The target is a type II toxin-antitoxin system PemK/MazF family toxin from Bacillaceae.

Target sequence: MIKEKMTESMITSVLGTKRSCKRFMSPDKRVKLARDRANADQGEFFFAKAKMSNGDVIPRPVFIIGKNEDSNDTEDVIVCSCTKSPARTLYDVEVQLKKKTSVRTNKIYTIHRDQMVFKINHNLPDEVIDSIIEKATQSVQKDPR

Starting antibody Fv, numbered sequentially along each chain: VH: QVQLQESGPGLVKPSETLSLTCTVSGFSVSSYSLHWVRQAPGKGLEWLGVITYKGSTRYNTPFTSRLTISVDTSKNQFSLKLSSVTAADTAVYYCARVSPSNSLHWGQGTLVTVSS VL: EIVLTQSPDFQSVTPKEKVTITCRASQSVGRFLHWYQQKPDQSPKLLIKHASTLESGIPSRFSGSGSGTDFTLTINSLEAEDAATYYCQQAITYPLTFGQGTKLEIK

Folding the sequences together gives this model.
């Protein structure tokens, strides 16, 4: 009902100030965010503070390609960037989230889990999710030439 | 080699439950998303639903109250039950496995006629 | 639900001619669009996956193109055995949906 408005406020608070986002969320929502960040795993979408190609840091959708499987490696997550621009390259995969979205499977980087602002729910078939992961894998596969 | 084969009664009475089994070979039913599709005589293809490799089910909207898709891992089979059938449910029924490209690999198909 | 609309519904074609079948989606499917061939009393057979990738074992006279909402299946130099009904299918979201089909006959 008012989820999107609260979400935008949380994004602005997290990205625009050094203040704790605890001031803008209920205790239940803080627990959910902390759990979602800790449990974030391969195949999920999050809205996160992400670096643009021009160096700006703005909130954007990211797709998690890294596996959450090592108890000694719990602070970061490996992601692909997403854009609202149409698919342009061989490694772009177009999907339908709330809006048309291109997953740039070769734009791979690490973010801290605290950069994730909220989990994005979606209705994508698992096979679409797997296709994105496979494309990302191909983008860093040893060049056979 | 991947193979899927549908089996079940070819004739079902109106108001009863249509029950079909898909027996597979060359892969495990627990490793792939598994689909049912049907085709009424002289008509196009209609997706019925899926049981995903993660175990969840999704059904096409007209069938949400009547359709059950399940898997039997011990027999390497998956099945369809469609309750309260009418003549409109007369069709060739196909089982299918998803391919790595997210396309369908189809079984042979079996005709089910709903008639008194 | 994504509606796929094929054109034409039916086409009678002379052997060796080029055939073009279109599929238009009601909303973007990206490249998650497949083409199937179905001959009488047979199950559908995959021809083209992901809009343009030819399935192994399919003759090179078949090709596919497009992305987003507009897709084309092309048969360069039609053969007699290509008489069949052709379907597009989107796989970007549930429910999976098919076009209504295009029946090709040999003239």
């Amino acid at each position: 009902m008012i989820k999107e408005k609260m979400t935008e406020s949380m994004i602005t608070s997290v990205l625009g100030t050094k203040r704790s986002c605890k001031r803008f969320m209920s205790p239940d929502k803080r627990v959910k965010l902390a759990r979602d960040r800790a449990n974030a795993d391969q195949g999920e979408f999050f809205f996160a503070k992400a670096k643009m190609s021009n160096g700006d840091v703005i909130p954007r959708p990211v797709f998690i390609i890294g596996k959450n499987e090592d108890s000694n490696d719990t602070e970061d997550v490996i992601v692909c960037s997403c854009t609202k621009s149409p698919a342009r390259t061989l490694y772009d995969v177009e999907v339908q989230l709330k809006k048309k979205t291109s997953v740039r499977t070769n734009k791979i980087y690490t973010i801290h889990r605290d950069q994730m602002v909220f989990k994005i729910n979606h209705n994508l078939p698992d096979e679409v999710i797997d296709s994105i992961i496979e494309k990302a894998t191909q983008s860093v596969q040893k060049d056979p030439r | 080699q991947v193979q899927l084969q549908e089996s079940g009664p070819g004739l079902v009475k109106p108001s009863e439950t249509l029950s079909l089994t898909c027996t597979v070979s060359g892969f495990s039913v627990s490793s792939y998303s598994l689909h049912w599709v049907r085709q009424a005589p002289g008509k196009g293809l209609e997706w019925l639903g899926v049981i995903t490799y993660k175990g969840s089910t999704r059904y096409n909207t007209p069938f949400t109250s009547r359709l059950t898709i399940s898997v039997d891992t011990s027999k390497n089979q998956f099945s369809l039950k469609l309750s309260s059938v009418t003549a409109a449910d007369t069709a060739v029924y196909y089982c299918a496995r998803v391919s790595p490209s997210n396309s369908l690999h189809w079984g042979q198909g079996t005709l089910v006629t709903v008639s008194s | 639900e994504i509606v796929l609309t094929q054109s034409p519904d039916f086409q009678s074609v002379t052997p060796k001619e080029k055939v073009t079948i279109t599929c238009r989606a009601s909303q973007s499917v990206g490249r998650f669009l497949h083409w199937y061939q179905q001959k009488p009393d047979q199950s559908p057979k995959l021809l083209i996956k992901h809009a343009s990738t030819l399935e192994s074992g399919i003759p090179s006279r078949f090709s596919g193109s497009g992305s987003g909402t507009d897709f084309t299946l092309t048969i360069n130099s039609l053969e007699a055995e290509d008489a069949a009904t052709y379907y597009c299918q989107q796989a970007i979201t549930y429910p999976l949906t098919f076009g209504q089909g295009t029946k090709l006959e040999i003239k």

All structures and binding outcomes here are computed predictions, not measurements.

The first step puts lysine in place of heavy-chain Thr52, in CDR-H2, and is predicted to bind far worse than the starting baseline. The threonine only grazes target Asp126, and the variant has no reliable pose. Lysine would complement that acid's charge, so its length may be the problem.

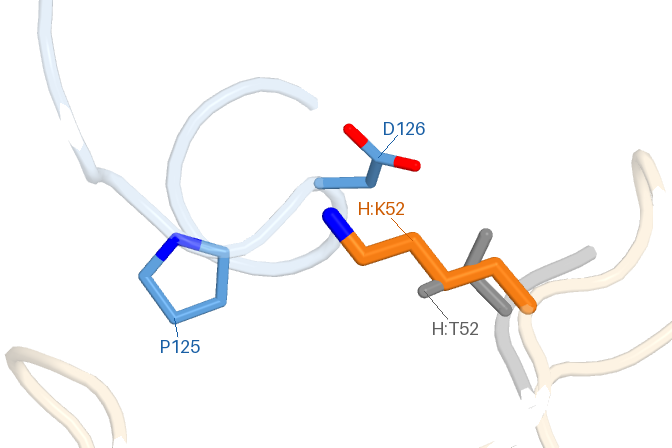
Lysine (orange) in place of heavy-chain Thr52 (gray), overlaid on the baseline pose beside target Pro125 and Asp126 (blue). The close-ups each come from a single predicted structure, whose polar contacts are dashed; the text counts only contacts that most of the models share.

Leucine in place of light-chain Phe32, with proline in place of light-chain Tyr94, is strongly disfavored by the calculation. In the baseline, Phe32 in CDR-L1 lies against target Val93, Val128 and Ser131, while Tyr94 in CDR-L3 rests on target Pro125. The variant cannot be placed with confidence. Lost aromatic packing is a plausible cause, though neither mutation can be blamed alone.

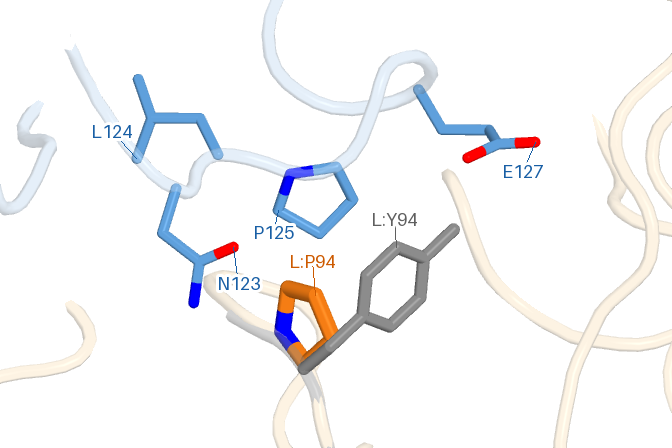
Proline in place of light-chain Tyr94, overlaid near target Asn123, Leu124, Pro125 and Glu127.

Asparagine in place of heavy-chain Ser33, paired with leucine in place of light-chain Phe32, is expected to hurt greatly. Ser33, in CDR-H1, hydrogen-bonds to target Glu127, so this step alters a polar contact and a hydrophobic one together. No dependable pose emerges to show which matters more.

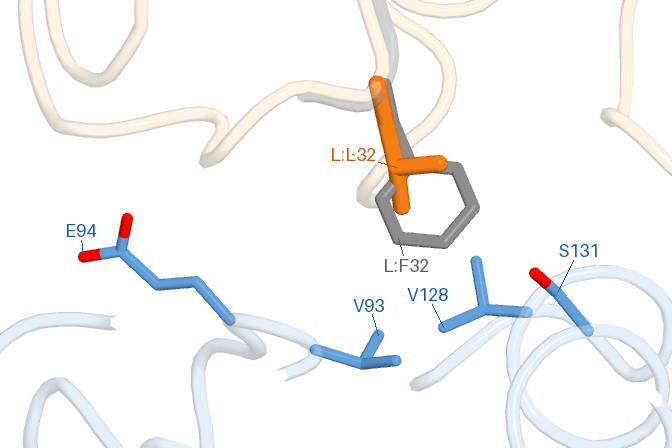
Leucine in place of light-chain Phe32, overlaid near target Val93, Val128 and Ser131.

Isoleucine in place of light-chain Tyr94 underperforms badly in silico. This mutation alone is enough to leave the pose uncertain, which suggests that target Pro125 needs more than a hydrophobic neighbor. Proline stacks well on a flat aromatic ring, a surface that branched isoleucine cannot offer.

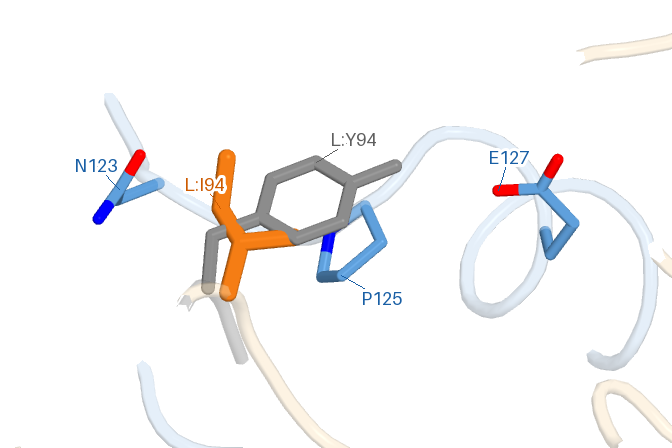
Isoleucine in place of light-chain Tyr94, overlaid near target Asn123, Pro125 and Glu127.

Glutamine in place of light-chain Gly30, in CDR-L1, is predicted to strengthen binding and becomes the baseline. Glycine scarcely reaches target Glu94, whereas glutamine hydrogen-bonds to its backbone. The pose also shifts. Heavy-chain Ser33 moves its hydrogen bond from target Glu127 to Asp126, heavy-chain Lys54 gains a salt bridge with target Glu44, and heavy-chain Asn102 meets target Asp130. Heavy-chain Tyr53 and Val98 lose their packing against target Asp126 and Glu127, respectively. The benefit may come from this rearrangement as well as the new bond.

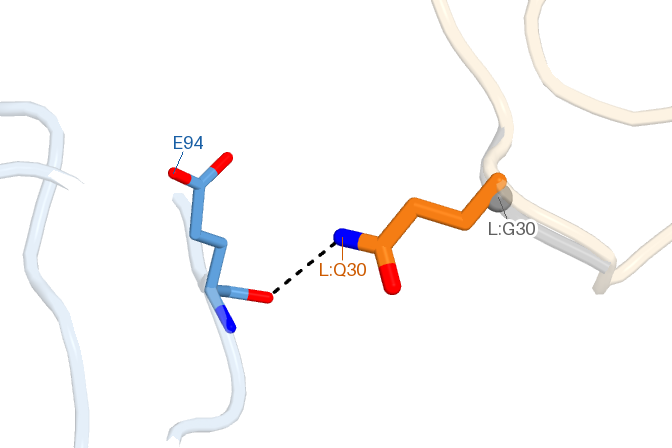
Glutamine in place of light-chain Gly30 near target Glu94, with the old binder overlaid on the new pose.

Proline in place of heavy-chain Asn102, together with asparagine in place of heavy-chain Ser103, outperforms the baseline in silico, and both are carried forward. Asn102 had packed against target Glu127 and Asp130, yet neither new CDR-H3 residue keeps a steady hold on the target. The contacts do not explain the gain, although proline might stiffen the loop in a useful shape.

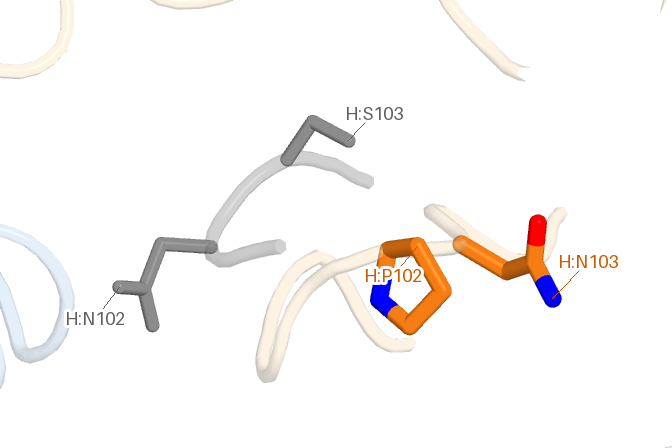
Proline and asparagine in place of heavy-chain Asn102 and Ser103, with the old binder overlaid on the new pose.

Tyrosine in place of heavy-chain Ser99, with arginine in place of light-chain Tyr94, is predicted to weaken binding sharply. Ser99 in CDR-H3 has no lasting target contact, but Tyr94 covers target Asn123, Leu124 and Pro125 and shares a backbone hydrogen bond with Asn123. The variant has no trustworthy pose. Trading that ring for a flexible charge could be responsible, as could the added bulk in CDR-H3.

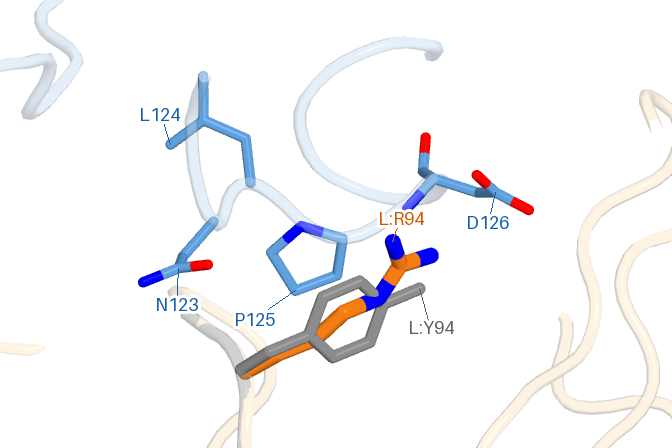
Arginine in place of light-chain Tyr94, overlaid near target Asn123 through Asp126.

The next step combines asparagine in place of heavy-chain Ser33 with serine in place of heavy-chain Val98, and is predicted to bind worse. Asparagine retains the hydrogen bond to target Asp126, and position 98 in CDR-H3 has no stable target contact before or after. The contacts leave this loss unexplained.

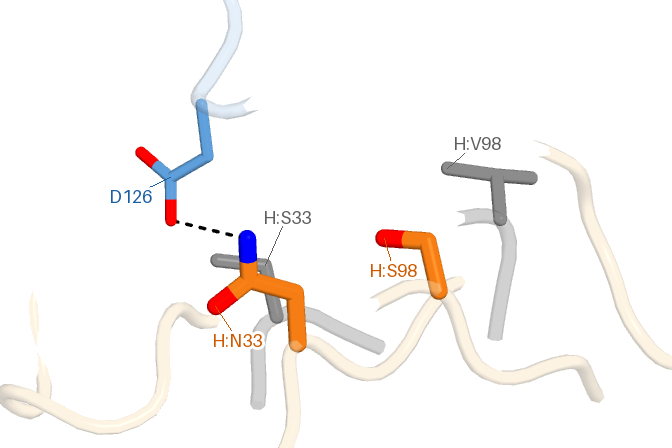
Asparagine and serine in place of heavy-chain Ser33 and Val98, with target Asp126.

Isoleucine in place of light-chain Ala91, in CDR-L3, is disfavored by the calculation. Alanine brushes target Pro125, Glu127 and Val128. Isoleucine presses against Glu127, and light-chain Thr93 and Tyr94 gain hydrogen bonds to target Asn123. Added contacts need not mean improvement: a bulky nonpolar group may be a poor neighbor for the target's carboxylate.

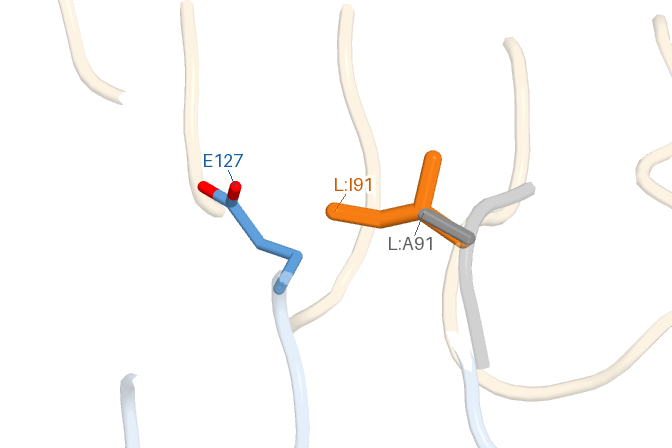
Isoleucine in place of light-chain Ala91, beside target Glu127.

Leucine in place of light-chain Gln30, plus tyrosine in place of light-chain Ile92, is expected to hurt. Leucine cannot make glutamine's hydrogen bond to the backbone of target Glu94. The tyrosine, replacing a CDR-L3 residue that only skimmed the target, bonds to that backbone instead, but this apparently does not offset the pair's cost.

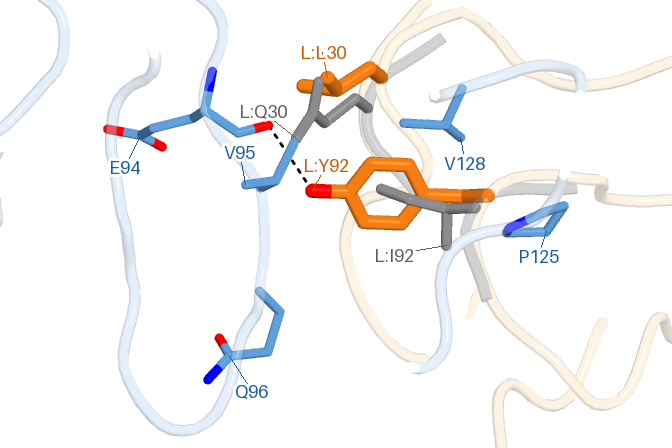
Leucine and tyrosine in place of light-chain Gln30 and Ile92, near target Glu94, Val95, Gln96, Pro125 and Val128.

Aspartate in place of heavy-chain Arg58, in CDR-H2, is predicted to bind better and joins the baseline. Arginine's hydrogen bonds to target Asn123 and the His122 backbone give way to a faint contact with Asn123, and light-chain Thr93 and Tyr94 lose their bonds to that residue's backbone. In exchange, heavy-chain Ser56 bonds to Asn123, while target Asp126 gains a backbone hydrogen bond from heavy-chain Ser33 and packing from heavy-chain Tyr53. The benefit seems indirect, perhaps because the heavy-chain loops settle differently.

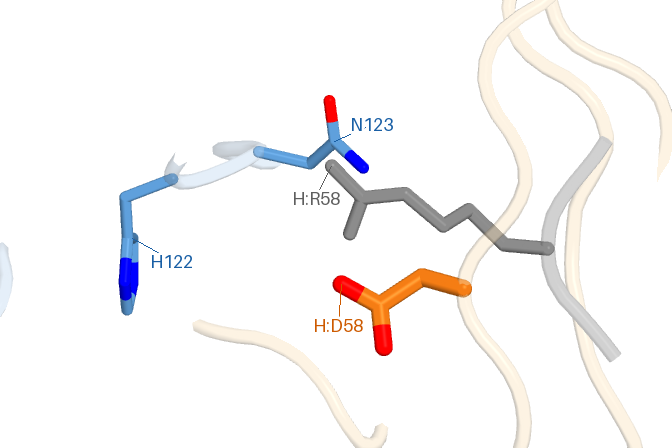
Aspartate in place of heavy-chain Arg58, near target His122 and Asn123.

Asparagine in place of heavy-chain Leu104 leaves predicted binding about the same and is not kept. Neither side chain at this CDR-H3 position engages the target steadily, which fits its tolerance of a change in polarity.

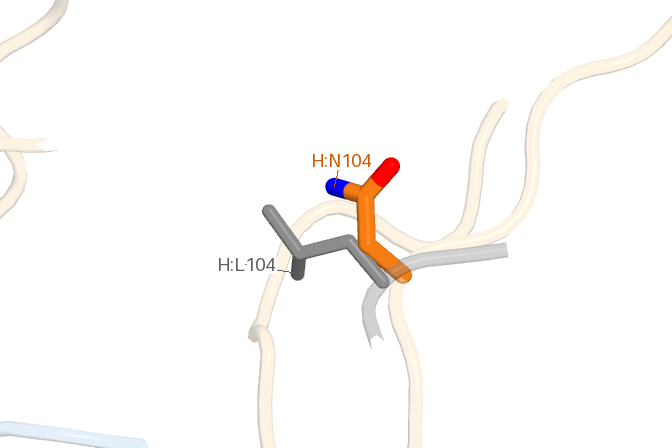
Asparagine in place of heavy-chain Leu104, with no target residue close enough to show.

Leucine in place of heavy-chain Asp58 underperforms in silico. The light contact with target Asn123 disappears, along with the heavy-chain Ser33, Tyr53 and Ser56 contacts that arrived with aspartate. Removing arginine therefore seems insufficient, and aspartate's charge or small polar shape probably matters.

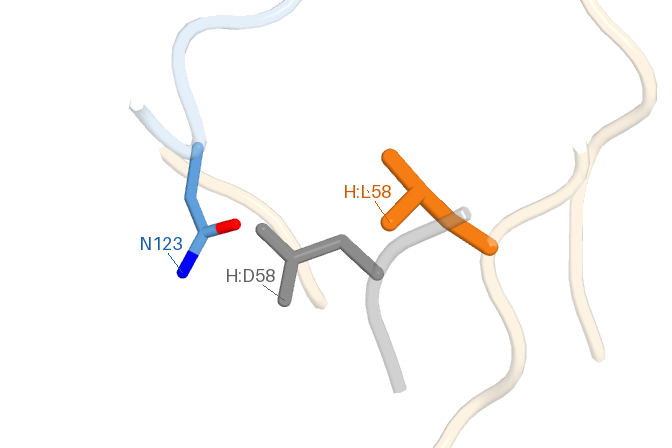
Leucine in place of heavy-chain Asp58, near target Asn123.

Serine in place of heavy-chain Asn103 is essentially neutral in the calculation, so the baseline keeps asparagine. Neither residue has a persistent target contact. Because this undoes half of the earlier CDR-H3 pair, it points to heavy-chain Pro102 as the likely source of that gain.

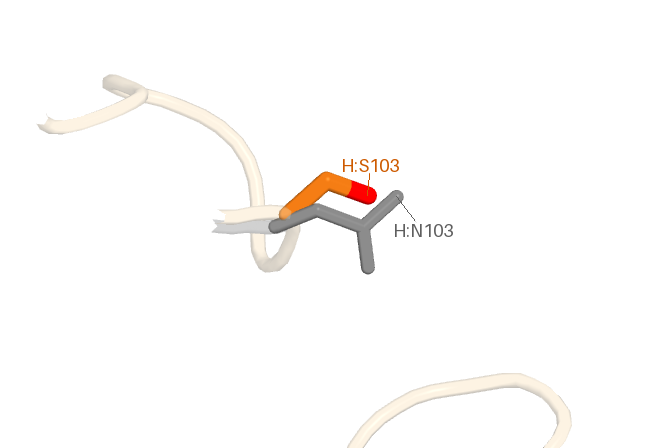
Serine in place of heavy-chain Asn103, with no target residue close enough to show.

Arginine in place of heavy-chain Ser33, with isoleucine in place of light-chain Phe32, is predicted to bind much worse. In the baseline, Ser33 bonds to target Asp126 through both backbone and side chain, and Phe32 lies across target Glu127, Val128 and Ser131. No convincing pose results. Crowding by arginine, loss of the ring, or both could be the cause.

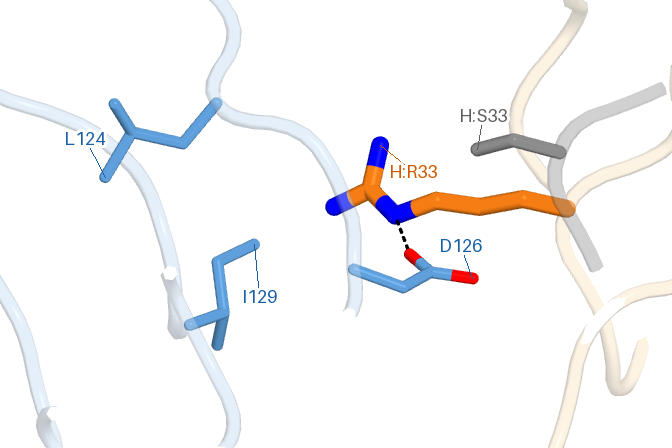
Arginine in place of heavy-chain Ser33, overlaid near target Leu124, Asp126 and Ile129.

Histidine in place of heavy-chain Ser56, in CDR-H2, is expected to hurt severely. Serine's hydrogen bond to target Asn123 is lost, and histidine only grazes target Lys119. The ring may be too large to sit where serine does.

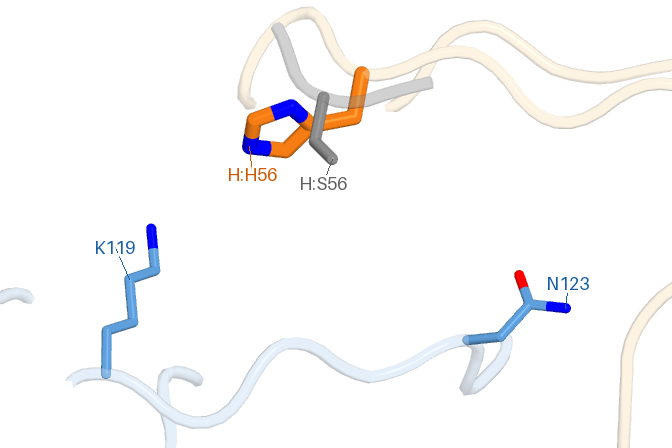
Histidine in place of heavy-chain Ser56, near target Lys119 and Asn123.

Asparagine in place of heavy-chain Ser56 performs about as well as the baseline in silico, and serine stays. Asparagine also gives up the hydrogen bond, though it remains lightly in touch with target Asn123. Histidine's penalty thus more likely reflects size or shape than the missing bond.

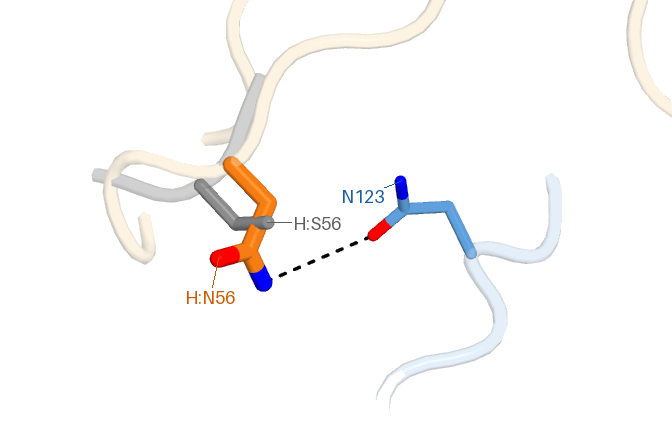
Asparagine in place of heavy-chain Ser56, beside target Asn123.

The best design overall carries light-chain Gln30 and heavy-chain Asp58, Pro102 and Asn103. It is predicted to bind far better than the start, with a confidently modelled interface.

Final sequence: VH: QVQLQESGPGLVKPSETLSLTCTVSGFSVSSYSLHWVRQAPGKGLEWLGVITYKGSTDYNTPFTSRLTISVDTSKNQFSLKLSSVTAADTAVYYCARVSPSPNLHWGQGTLVTVSS VL: EIVLTQSPDFQSVTPKEKVTITCRASQSVQRFLHWYQQKPDQSPKLLIKHASTLESGIPSRFSGSGSGTDFTLTINSLEAEDAATYYCQQAITYPLTFGQGTKLEIK

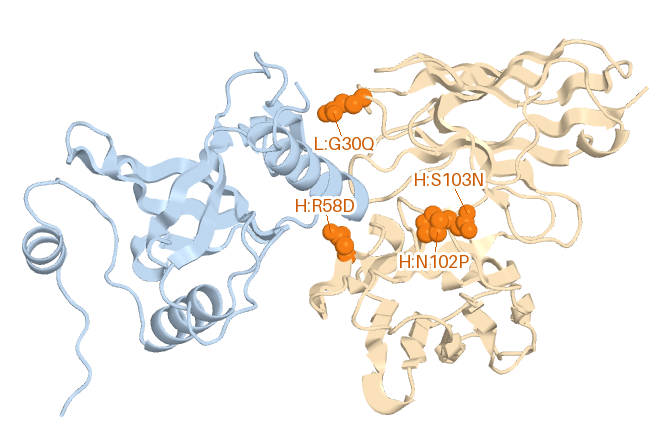
The final complex, with the target pale blue, the binder pale orange and the side chains that differ from the start as orange spheres.

The predictions favor a binder centered on the target's loop and helix from Asn123 to Ser131. Aromatic rings supply much of the packing: light-chain Tyr94 over target Asn123 to Pro125, assisted by light-chain Leu96, and light-chain Phe32 against the helix, although Phe32 is never changed alone. Target Asp126 takes hydrogen bonds from the small heavy-chain Ser33 and packing from heavy-chain Tyr53. Target Glu127 bonds to light-chain His34 and His50, with light-chain Ala91 and heavy-chain Pro100 alongside.

Around that center, the models favor a polar side chain at light-chain position 30 that reaches the backbone of target Glu94, and they pair heavy-chain Lys54 with target Glu44. Elsewhere in the heavy chain they prefer a compact polar residue at 56, aspartate at 58 and, by inference, proline at 102. They argue against removing the ring at light-chain 94, and against isoleucine at light-chain 91, lysine at heavy-chain 52 or histidine at heavy-chain 56, where smaller residues fare better.